Side-chain replacements in a minibinder against a Branchiostoma fatty acid-binding protein

The target is the liver-like fatty acid-binding protein of Branchiostoma.

Target sequence: MPFDLAKGTGTWKGSKRSDNYGEIMAKMGIPADVQAMMKDAEFPIEITVSGNTFTSKATMLGKTSENTFTLGQECEETDPTGNKRKVTYSIEGDTLVSVHPNHDGKGLEVRQTRRWLDDKTLRTEYKCGDLEGWTEMQKI

The binder is a helical miniprotein of 88 residues.

Starting sequence: SKDRERQLAGVAILAYMLDDVEDAKIFREGMRGNKEYLEVAKEVYKASDRFTAEEYQRLAKEGLKLVKAGEKDPSALREEVEELLRSK

The predicted pose of the binder on its target:
Amino acid sequence: MPFDLAKGTGTWKGSKRSDNYGEIMAKMGIPADVQAMMKDAEFPIEITVSGNTFTSKATMLGKTSENTFTLGQECEETDPTGNKRKVTYSIEGDTLVSVHPNHDGKGLEVRQTRRWLDDKTLRTEYKCGDLEGWTEMQKI
Amino acid sequence: SKDRERQLAGVAILAYMLDDVEDAKIFREGMRGNKEYLEVAKEVYKASDRFTAEEYQRLAKEGLKLVKAGEKDPSALREEVEELLRSK
Repeated sequence: MPFDLAKGTGTWKGSKRSDNYGEIMAKMGIPADVQAMMKDAEFPIEITVSGNTFTSKATMLGKTSENTFTLGQECEETDPTGNKRKVTYSIEGDTLVSVHPNHDGKGLEVRQTRRWLDDKTLRTEYKCGDLEGWTEMQKI
Repeated sequence: SKDRERQLAGVAILAYMLDDVEDAKIFREGMRGNKEYLEVAKEVYKASDRFTAEEYQRLAKEGLKLVKAGEKDPSALREEVEELLRSK
């Protein structure tokens, strides 16, 4: 079954992650203080899907940030520290794929593939060079 | 270590409240390079559900001001944290 983007509409938070997720974050160029904040992150992410476009809205400590992506188009995302990265989202079979061609500012390509485990659980698999890991997000 | 992780999380929370990317970088570098600032950051982390966004921004701006001035003693920032907590 093709990946159902519309199922993403809702509020989500991180639930599980591979033991090496710290290595994944470091490989992707995420600063150590941001990594520490993300380990304890229970901040919800609001996803709104409209056709081939979706908006990810995170409210952390009363401050809201928002990123918008359209499938098949290279978009710019802004991370919590204000760093900007190019990313392209696409659907490949039953997965939603994102590719950052230069996630660490030094030429590292990061590929993430996402699939529904059920209507309330999204599994993300990471490939960062030779390093692989995963996370799960839960609909709340 | 959990202590180190909490110190760094506190730094990240405060840096998140700064509007300027370069100011946030200066803040993070200054805070991480000073044990006394890291202890204040840890206290902010431990109390993180008790501050409003405006209070976080106030703390972050005070910390940034001290870091930019080269101040090695975070007492002014620590006192601000304590004052805000007492007003709760």

The site on the target includes a helical stretch bearing Ala32, Asp33, Val34, Ala36, Met37, Lys39 and Asp40, with Pro31 just before it. Beside this lie Met60, Leu61, Gly62 and Lys63, which span a turn between strands, and the segment from Pro80 to Asn83.

All structures and binding outcomes here are computed predictions, untested by experiment. Each mutant is made from, and compared with, the template, meaning the best design so far. Replacements are always in the binder.

Does Leu8→Asp + Asp19→Trp weaken binding? Prediction: yes, it does, and the starting design remains the template.

Leu8, in the binder's first helix, rests against target Ala32 and Asp33, while Asp19, in a binder loop, only grazes target Lys63. The mutant cannot be placed reliably on the target. A carboxylate at position 8 may repel target Asp33, but the bulky tryptophan could also be responsible.

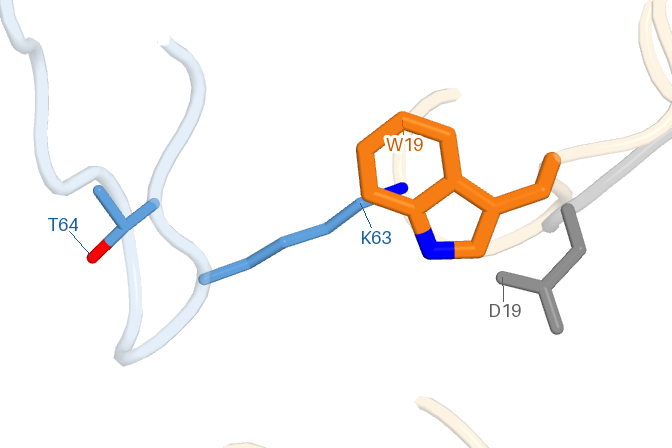
Asp19→Trp is shown near target Lys63 and Thr64, with the mutant overlaid on the template's pose, the old side chain gray, the new one orange and target residues blue. Only one of the repeated predictions is pictured each time, with dashes for its possible hydrogen bonds; some don't hold up in repeat predictions, and the text doesn't count them.

If the Ala12→Gly mutant were made, would it lose grip on the target? Prediction: no, its grip would tighten. Gly12 joins the template.

Ala12 in the first helix presses against target Asp33 and Met37, which glycine hardly reaches. Elsewhere, binder Tyr16 gains contact with target Met37, and binder Arg32 forms a salt bridge with target Asp33. Removing the methyl group may let the binder settle closer to the target helix.

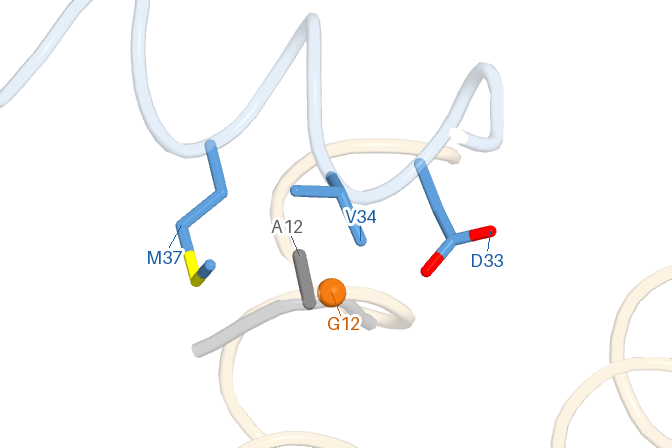
Ala12→Gly is shown with target Asp33, Val34 and Met37.

Is Ile13→Met + Val21→Pro an upgrade? Prediction: no, more of a sidegrade, and neither replacement is kept.

In the first helix, methionine lies against target Met37 and Leu61, as isoleucine does. In the second, proline preserves valine's contact with target Gly82. Binder Met17 loses touch with target Leu61, but the new nonpolar side chains seem to do much the same job as the old ones.

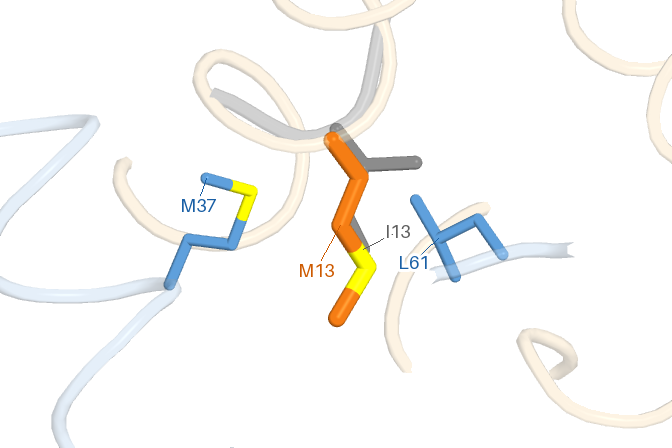
Ile13→Met is shown with target Met37 and Leu61.

True or false: the Leu8→Phe + Arg28→Pro mutant binds less tightly than the template. Prediction: true, far less tightly. The template stands.

Binder Leu8 touches target Asp33. Arg28, in the binder's second helix, forms a salt bridge with that aspartate and also meets target Thr81. No dependable bound arrangement emerges for the mutant. Proline removes the charge and tends to disrupt helices, while phenylalanine may crowd the interface, so either could contribute.

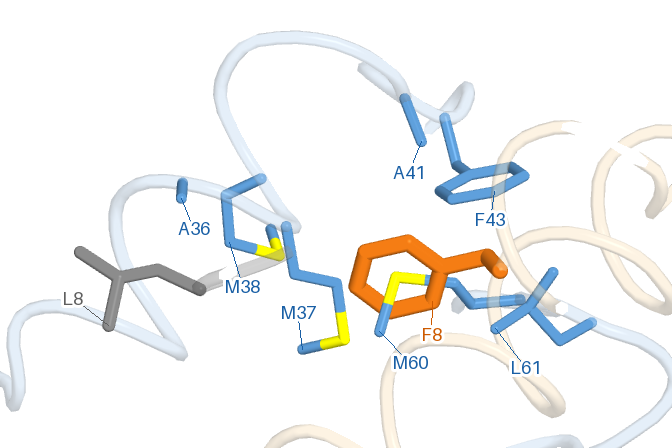
Leu8→Phe is overlaid on the template's pose, with target residues including Ala36, Met37, Met60 and Leu61.

Could Arg32→Leu + Ser48→Ala boost the binder's affinity? Prediction: no, binding likely stays level, and the template is unchanged.

Leucine gives up the salt bridge from binder Arg32, in the second helix, to target Asp33. Position 48, in the third helix, has no lasting target contact with either side chain. The bridge appears dispensable, perhaps because binder Arg28 can pair with the same aspartate.

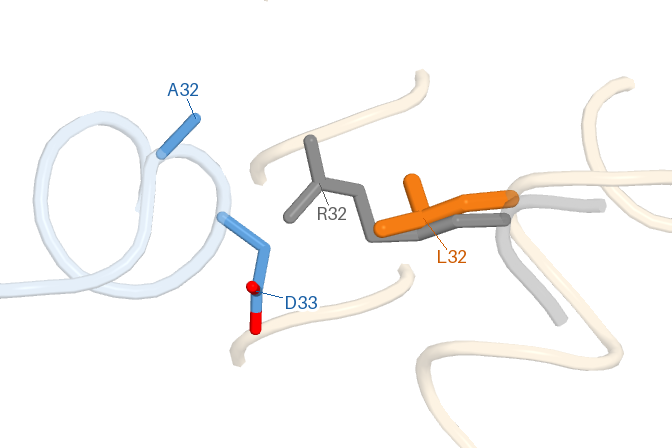
Arg32→Leu is shown with target Ala32 and Asp33.

Is binding better after Gly12→His + Arg32→Met, or not? Prediction: it is much worse, and both replacements are dropped.

Binder Gly12 skims target Asp33 and Met37, and binder Arg32 pairs with that aspartate. The mutant's position on the target is uncertain. Since the previous mutant tolerates losing Arg32, the likelier cause is a histidine ring forced into a space where even alanine fares worse than glycine, though histidine is not tested alone.

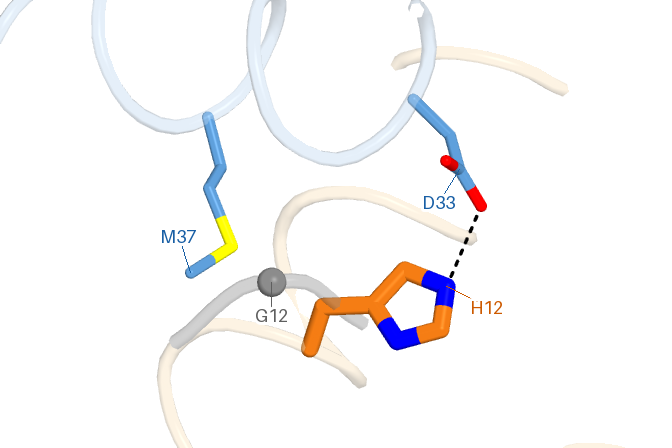
Gly12→His is shown with target Asp33 and Met37.

Does Tyr16→Leu weaken binding? Prediction: yes, it does, so the template keeps tyrosine.

From the first helix, Tyr16 nestles among target Met37, Met60, Leu61, Lys63 and Pro80, and its hydroxyl hydrogen-bonds to the backbone of Met60 and Lys63. Leucine retains those neighbors and a hydrogen bond from its own backbone to Lys63, but has no hydroxyl. Binder Ala53 also parts from target Gly62. The longer, flat, polar-tipped tyrosine probably fits this pocket more fully.

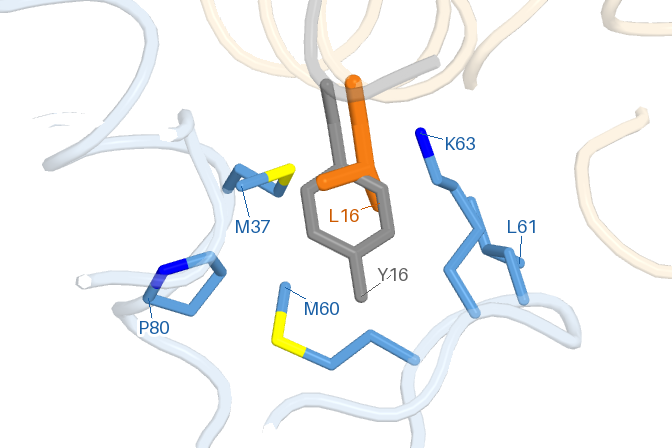
Tyr16→Leu is shown with target Met37, Met60, Leu61, Lys63 and Pro80.

Would the Lys42→Met mutant lose grip on the target? Prediction: no, its grip stays about the same. The replacement is not kept.

Neither lysine nor methionine at this third-helix position holds any sustained contact with the target, which probably explains why removing the charge matters so little.

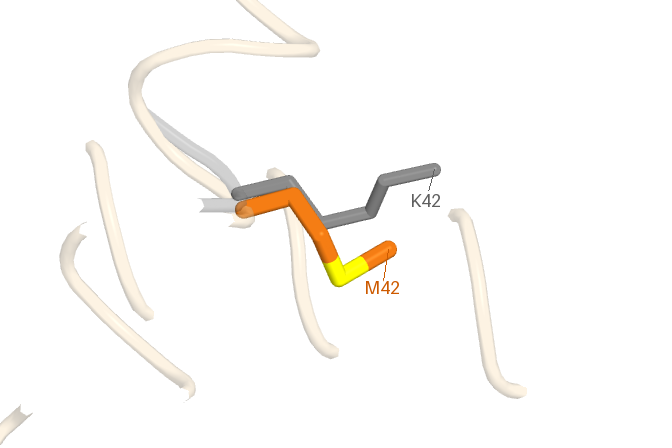
Lys42→Met is shown, with no target residue near enough to draw.

Is Phe27→Leu + Tyr56→Arg an upgrade? Prediction: yes, an upgrade, and both replacements enter the template.

Tyr56, in the binder's fourth helix, leans on target Leu61. Arginine keeps this contact and adds a hydrogen bond to that residue's backbone, although binder Ala53 loses contact with target Gly62. A long side chain ending in hydrogen-bond donors plausibly suits the exposed turn. Position 27, in the second helix, has no stable target contact before or after, but it could alter the binder's internal packing, so the credit belongs to the pair.

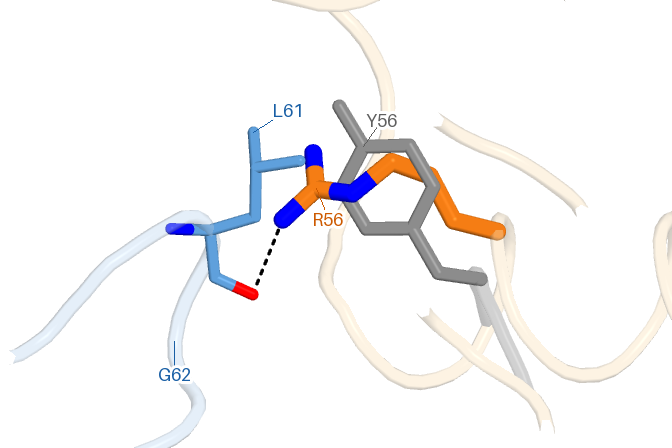
Tyr56→Arg is shown with target Leu61 and Gly62.

True or false: the Ala9→Ile mutant binds less tightly than the template. Prediction: true, it binds less tightly, and alanine stays.

Ala9 in the first helix sits against target Ala36. Isoleucine reaches target Met37 and Asp40 as well, but binder Glu5 loses its salt bridge to target Lys39, and binder Leu8 separates from target Ala32. The branched side chain may wedge this end of the helix away, even as it touches more residues itself.

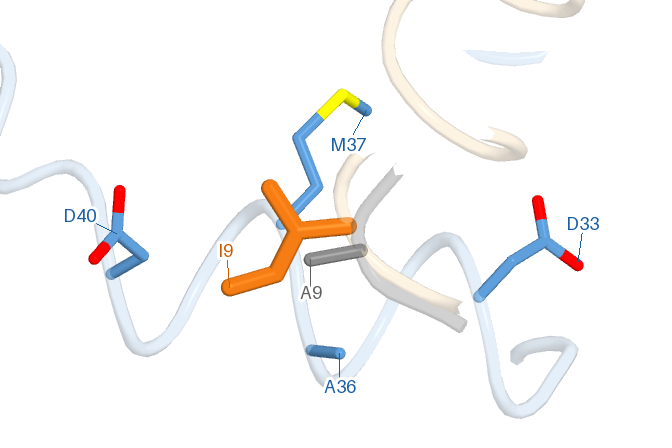
Ala9→Ile is shown with target Asp33, Ala36, Met37 and Asp40.

Could Glu5→Gln boost affinity for the target? Prediction: no, binding likely stays level. The template retains glutamate.

Near the start of the first helix, the neutral amide trades a salt bridge with target Lys39 for a glancing contact with target Ala36. Exposed charge pairs compete with water, which may be why this one seems to contribute little.

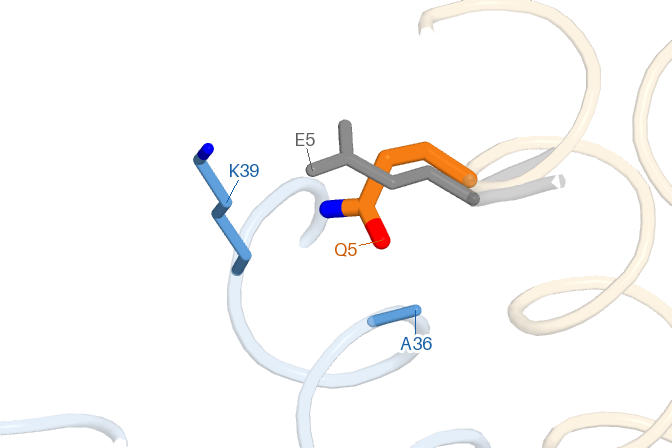
Glu5→Gln is shown with target Ala36 and Lys39.

Is binding better after Ala15→Ser, or not? Prediction: better, yes. Ser15 is carried forward.

Ala15 in the first helix has no persistent target contact, and serine only brushes target Val34. Meanwhile, binder Leu8 loses contact with target Ala32, and the hydroxyl of binder Tyr16 loses its bonds to the backbone of target Met60 and Lys63. These changes do not explain the gain, though they suggest that those hydroxyl bonds are not essential.

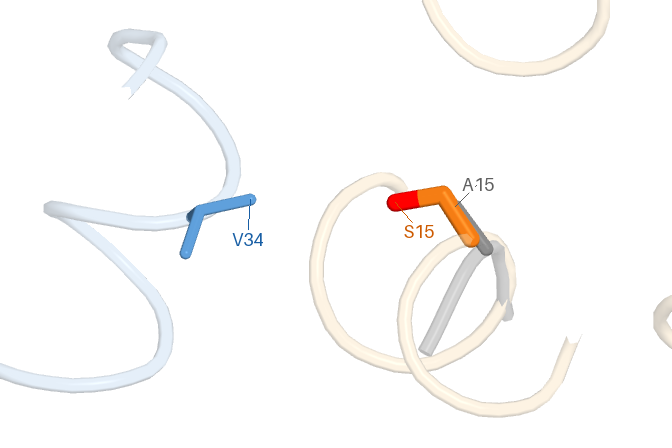
Ala15→Ser is shown with target Val34.

Does Arg32→Lys + Arg56→Met weaken binding? Prediction: yes, it does, and both arginines stay.

Lysine scarcely reaches target Asp33, so the salt bridge from position 32 disappears, while binder Ser15 gains a hydrogen bond and binder Arg28 a salt bridge to that aspartate. Methionine still lies against target Leu61 but cannot donate arginine's hydrogen bond to its backbone. Given the earlier tolerance of leucine at position 32, this missing bond is the more plausible cause, although it is not isolated.

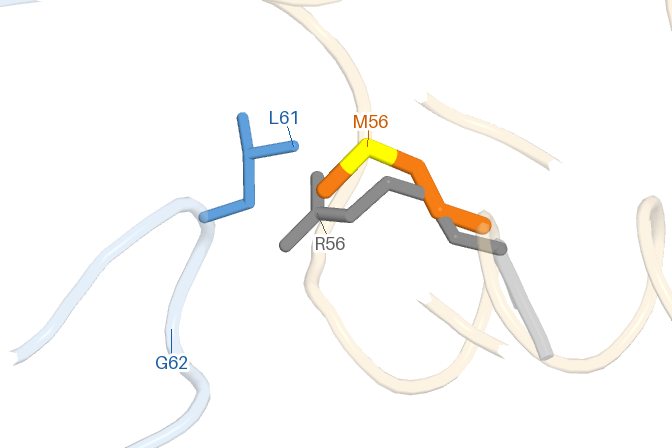
Arg56→Met is shown with target Leu61 and Gly62.

If the Tyr16→Arg mutant were made, would it lose grip? Prediction: yes, its grip would loosen greatly. The template is unchanged.

Binder Tyr16 is surrounded by target Met37, Met60, Leu61 and Lys63, whereas the arginine mutant yields no trustworthy model of the complex. A positive charge is probably poorly accommodated among nonpolar side chains and next to a lysine.

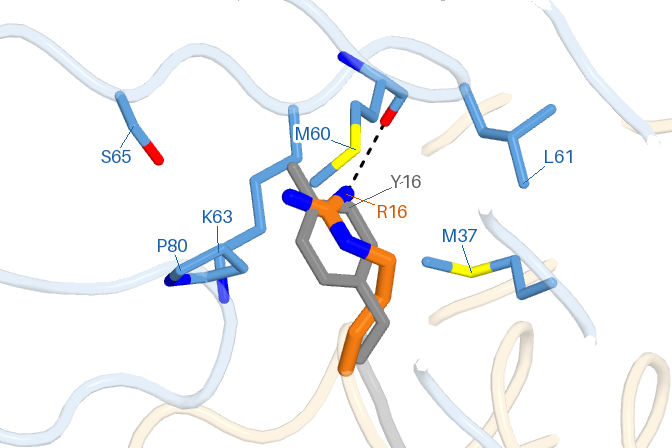
Tyr16→Arg is shown with target Met37, Met60, Leu61, Lys63, Ser65 and Pro80.

Is Tyr16→Trp + Tyr45→Leu an upgrade? Prediction: no, a downgrade, so both tyrosines remain.

Tryptophan occupies the same pocket, adding contact with target Pro80 and a hydrogen bond to the backbone of target Met60. In the third helix, Tyr45 both rests on and hydrogen-bonds to target Asp40, which leucine only just reaches. Target Asp33 also exchanges its pairing with binder Arg32 for bonds to binder Ser15 and Arg28. Losing the Asp40 interaction may be the cost, but the larger ring at position 16 cannot be ruled out.

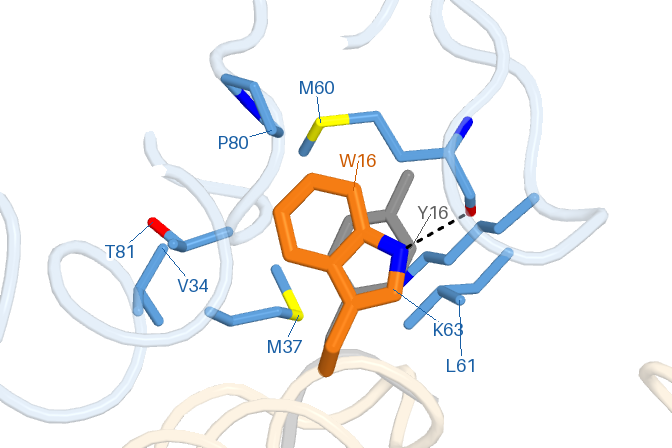
Tyr16→Trp is shown with target residues including Met37, Met60, Leu61, Lys63 and Pro80.

True or false: the Arg32→Thr mutant binds less tightly than the template. Prediction: false; binding is roughly equal. Threonine is not adopted.

The short side chain loses the salt bridge to target Asp33 and finds no regular partner. Binder Ser15 and Arg28 bond to the aspartate instead, and binder Tyr16 picks up target Pro80. This supports the idea that other binder residues can cover for Arg32.

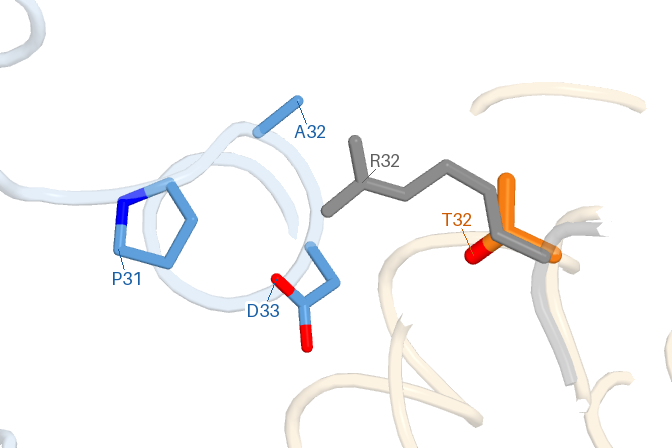
Arg32→Thr is shown with target Pro31, Ala32 and Asp33.

Could Ala9→Met boost the binder's affinity? Prediction: no, it likely reduces binding sharply, and the template keeps alanine.

Where binder Ala9 fits against target Ala36, methionine leaves the model without a convincing way to dock. As with isoleucine, the likely problem is too much bulk where two helices approach closely.

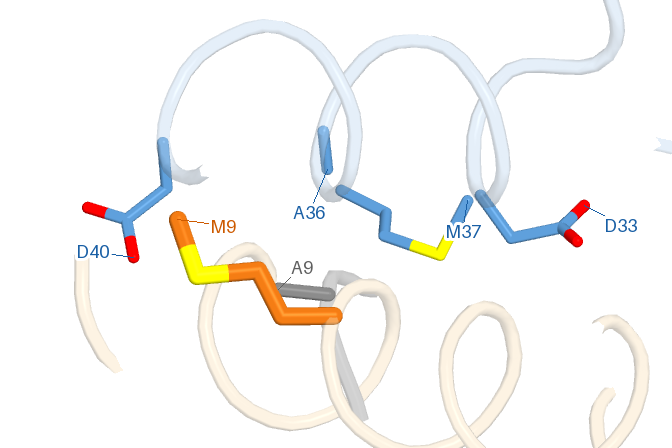
Ala9→Met is shown with target Asp33, Ala36, Met37 and Asp40.

The best design of the series carries Ala12→Gly + Ala15→Ser + Phe27→Leu + Tyr56→Arg. It is predicted to bind far better than the starting design, and its interface is modelled with confidence.

Final sequence: SKDRERQLAGVGILSYMLDDVEDAKILREGMRGNKEYLEVAKEVYKASDRFTAEERQRLAKEGLKLVKAGEKDPSALREEVEELLRSK

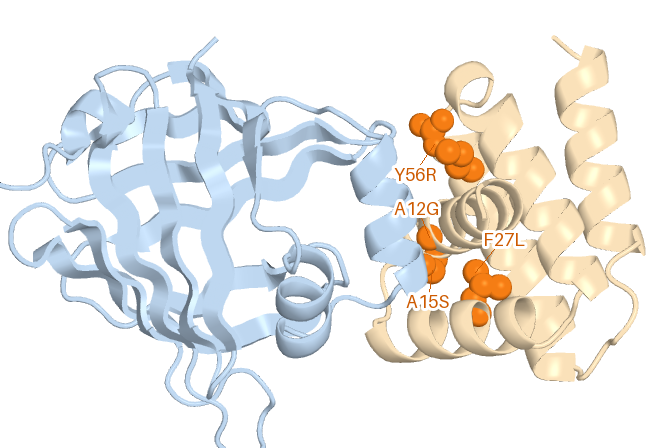
The whole final complex is shown with the target pale blue, the binder pale orange and the side chains that differ from the start as orange spheres.

The predictions favor a binder whose first helix lies close against the target, with glycine at position 12 facing target Asp33 and Met37, and alanine at position 9 facing target Ala36. Around them, binder Leu8 and Val11 cover target Asp33, and binder Ile13 supplies a nonpolar surface for target Met37 and Leu61. Tyrosine is the best-supported choice at position 16, in the pocket of target Met37, Met60, Leu61 and Lys63. Serine is preferred to alanine at position 15, for reasons that remain unclear.

Beyond this helix, the predictions favor side chains that both pack and donate a hydrogen bond: binder Tyr45 at target Asp40, and binder Arg56 at target Leu61. The evidence for both comes from paired replacements, as it does for binder Leu27. Target Asp33 appears well served by a nearby arginine, though the salt bridges of binder Arg32 and Glu5 can each be given up at little predicted cost.

The clearest things to avoid are bulk at position 9 and leucine or arginine at position 16. Paired replacements also caution against histidine at position 12, aspartate or phenylalanine at 8, tryptophan at 19 and proline at 28.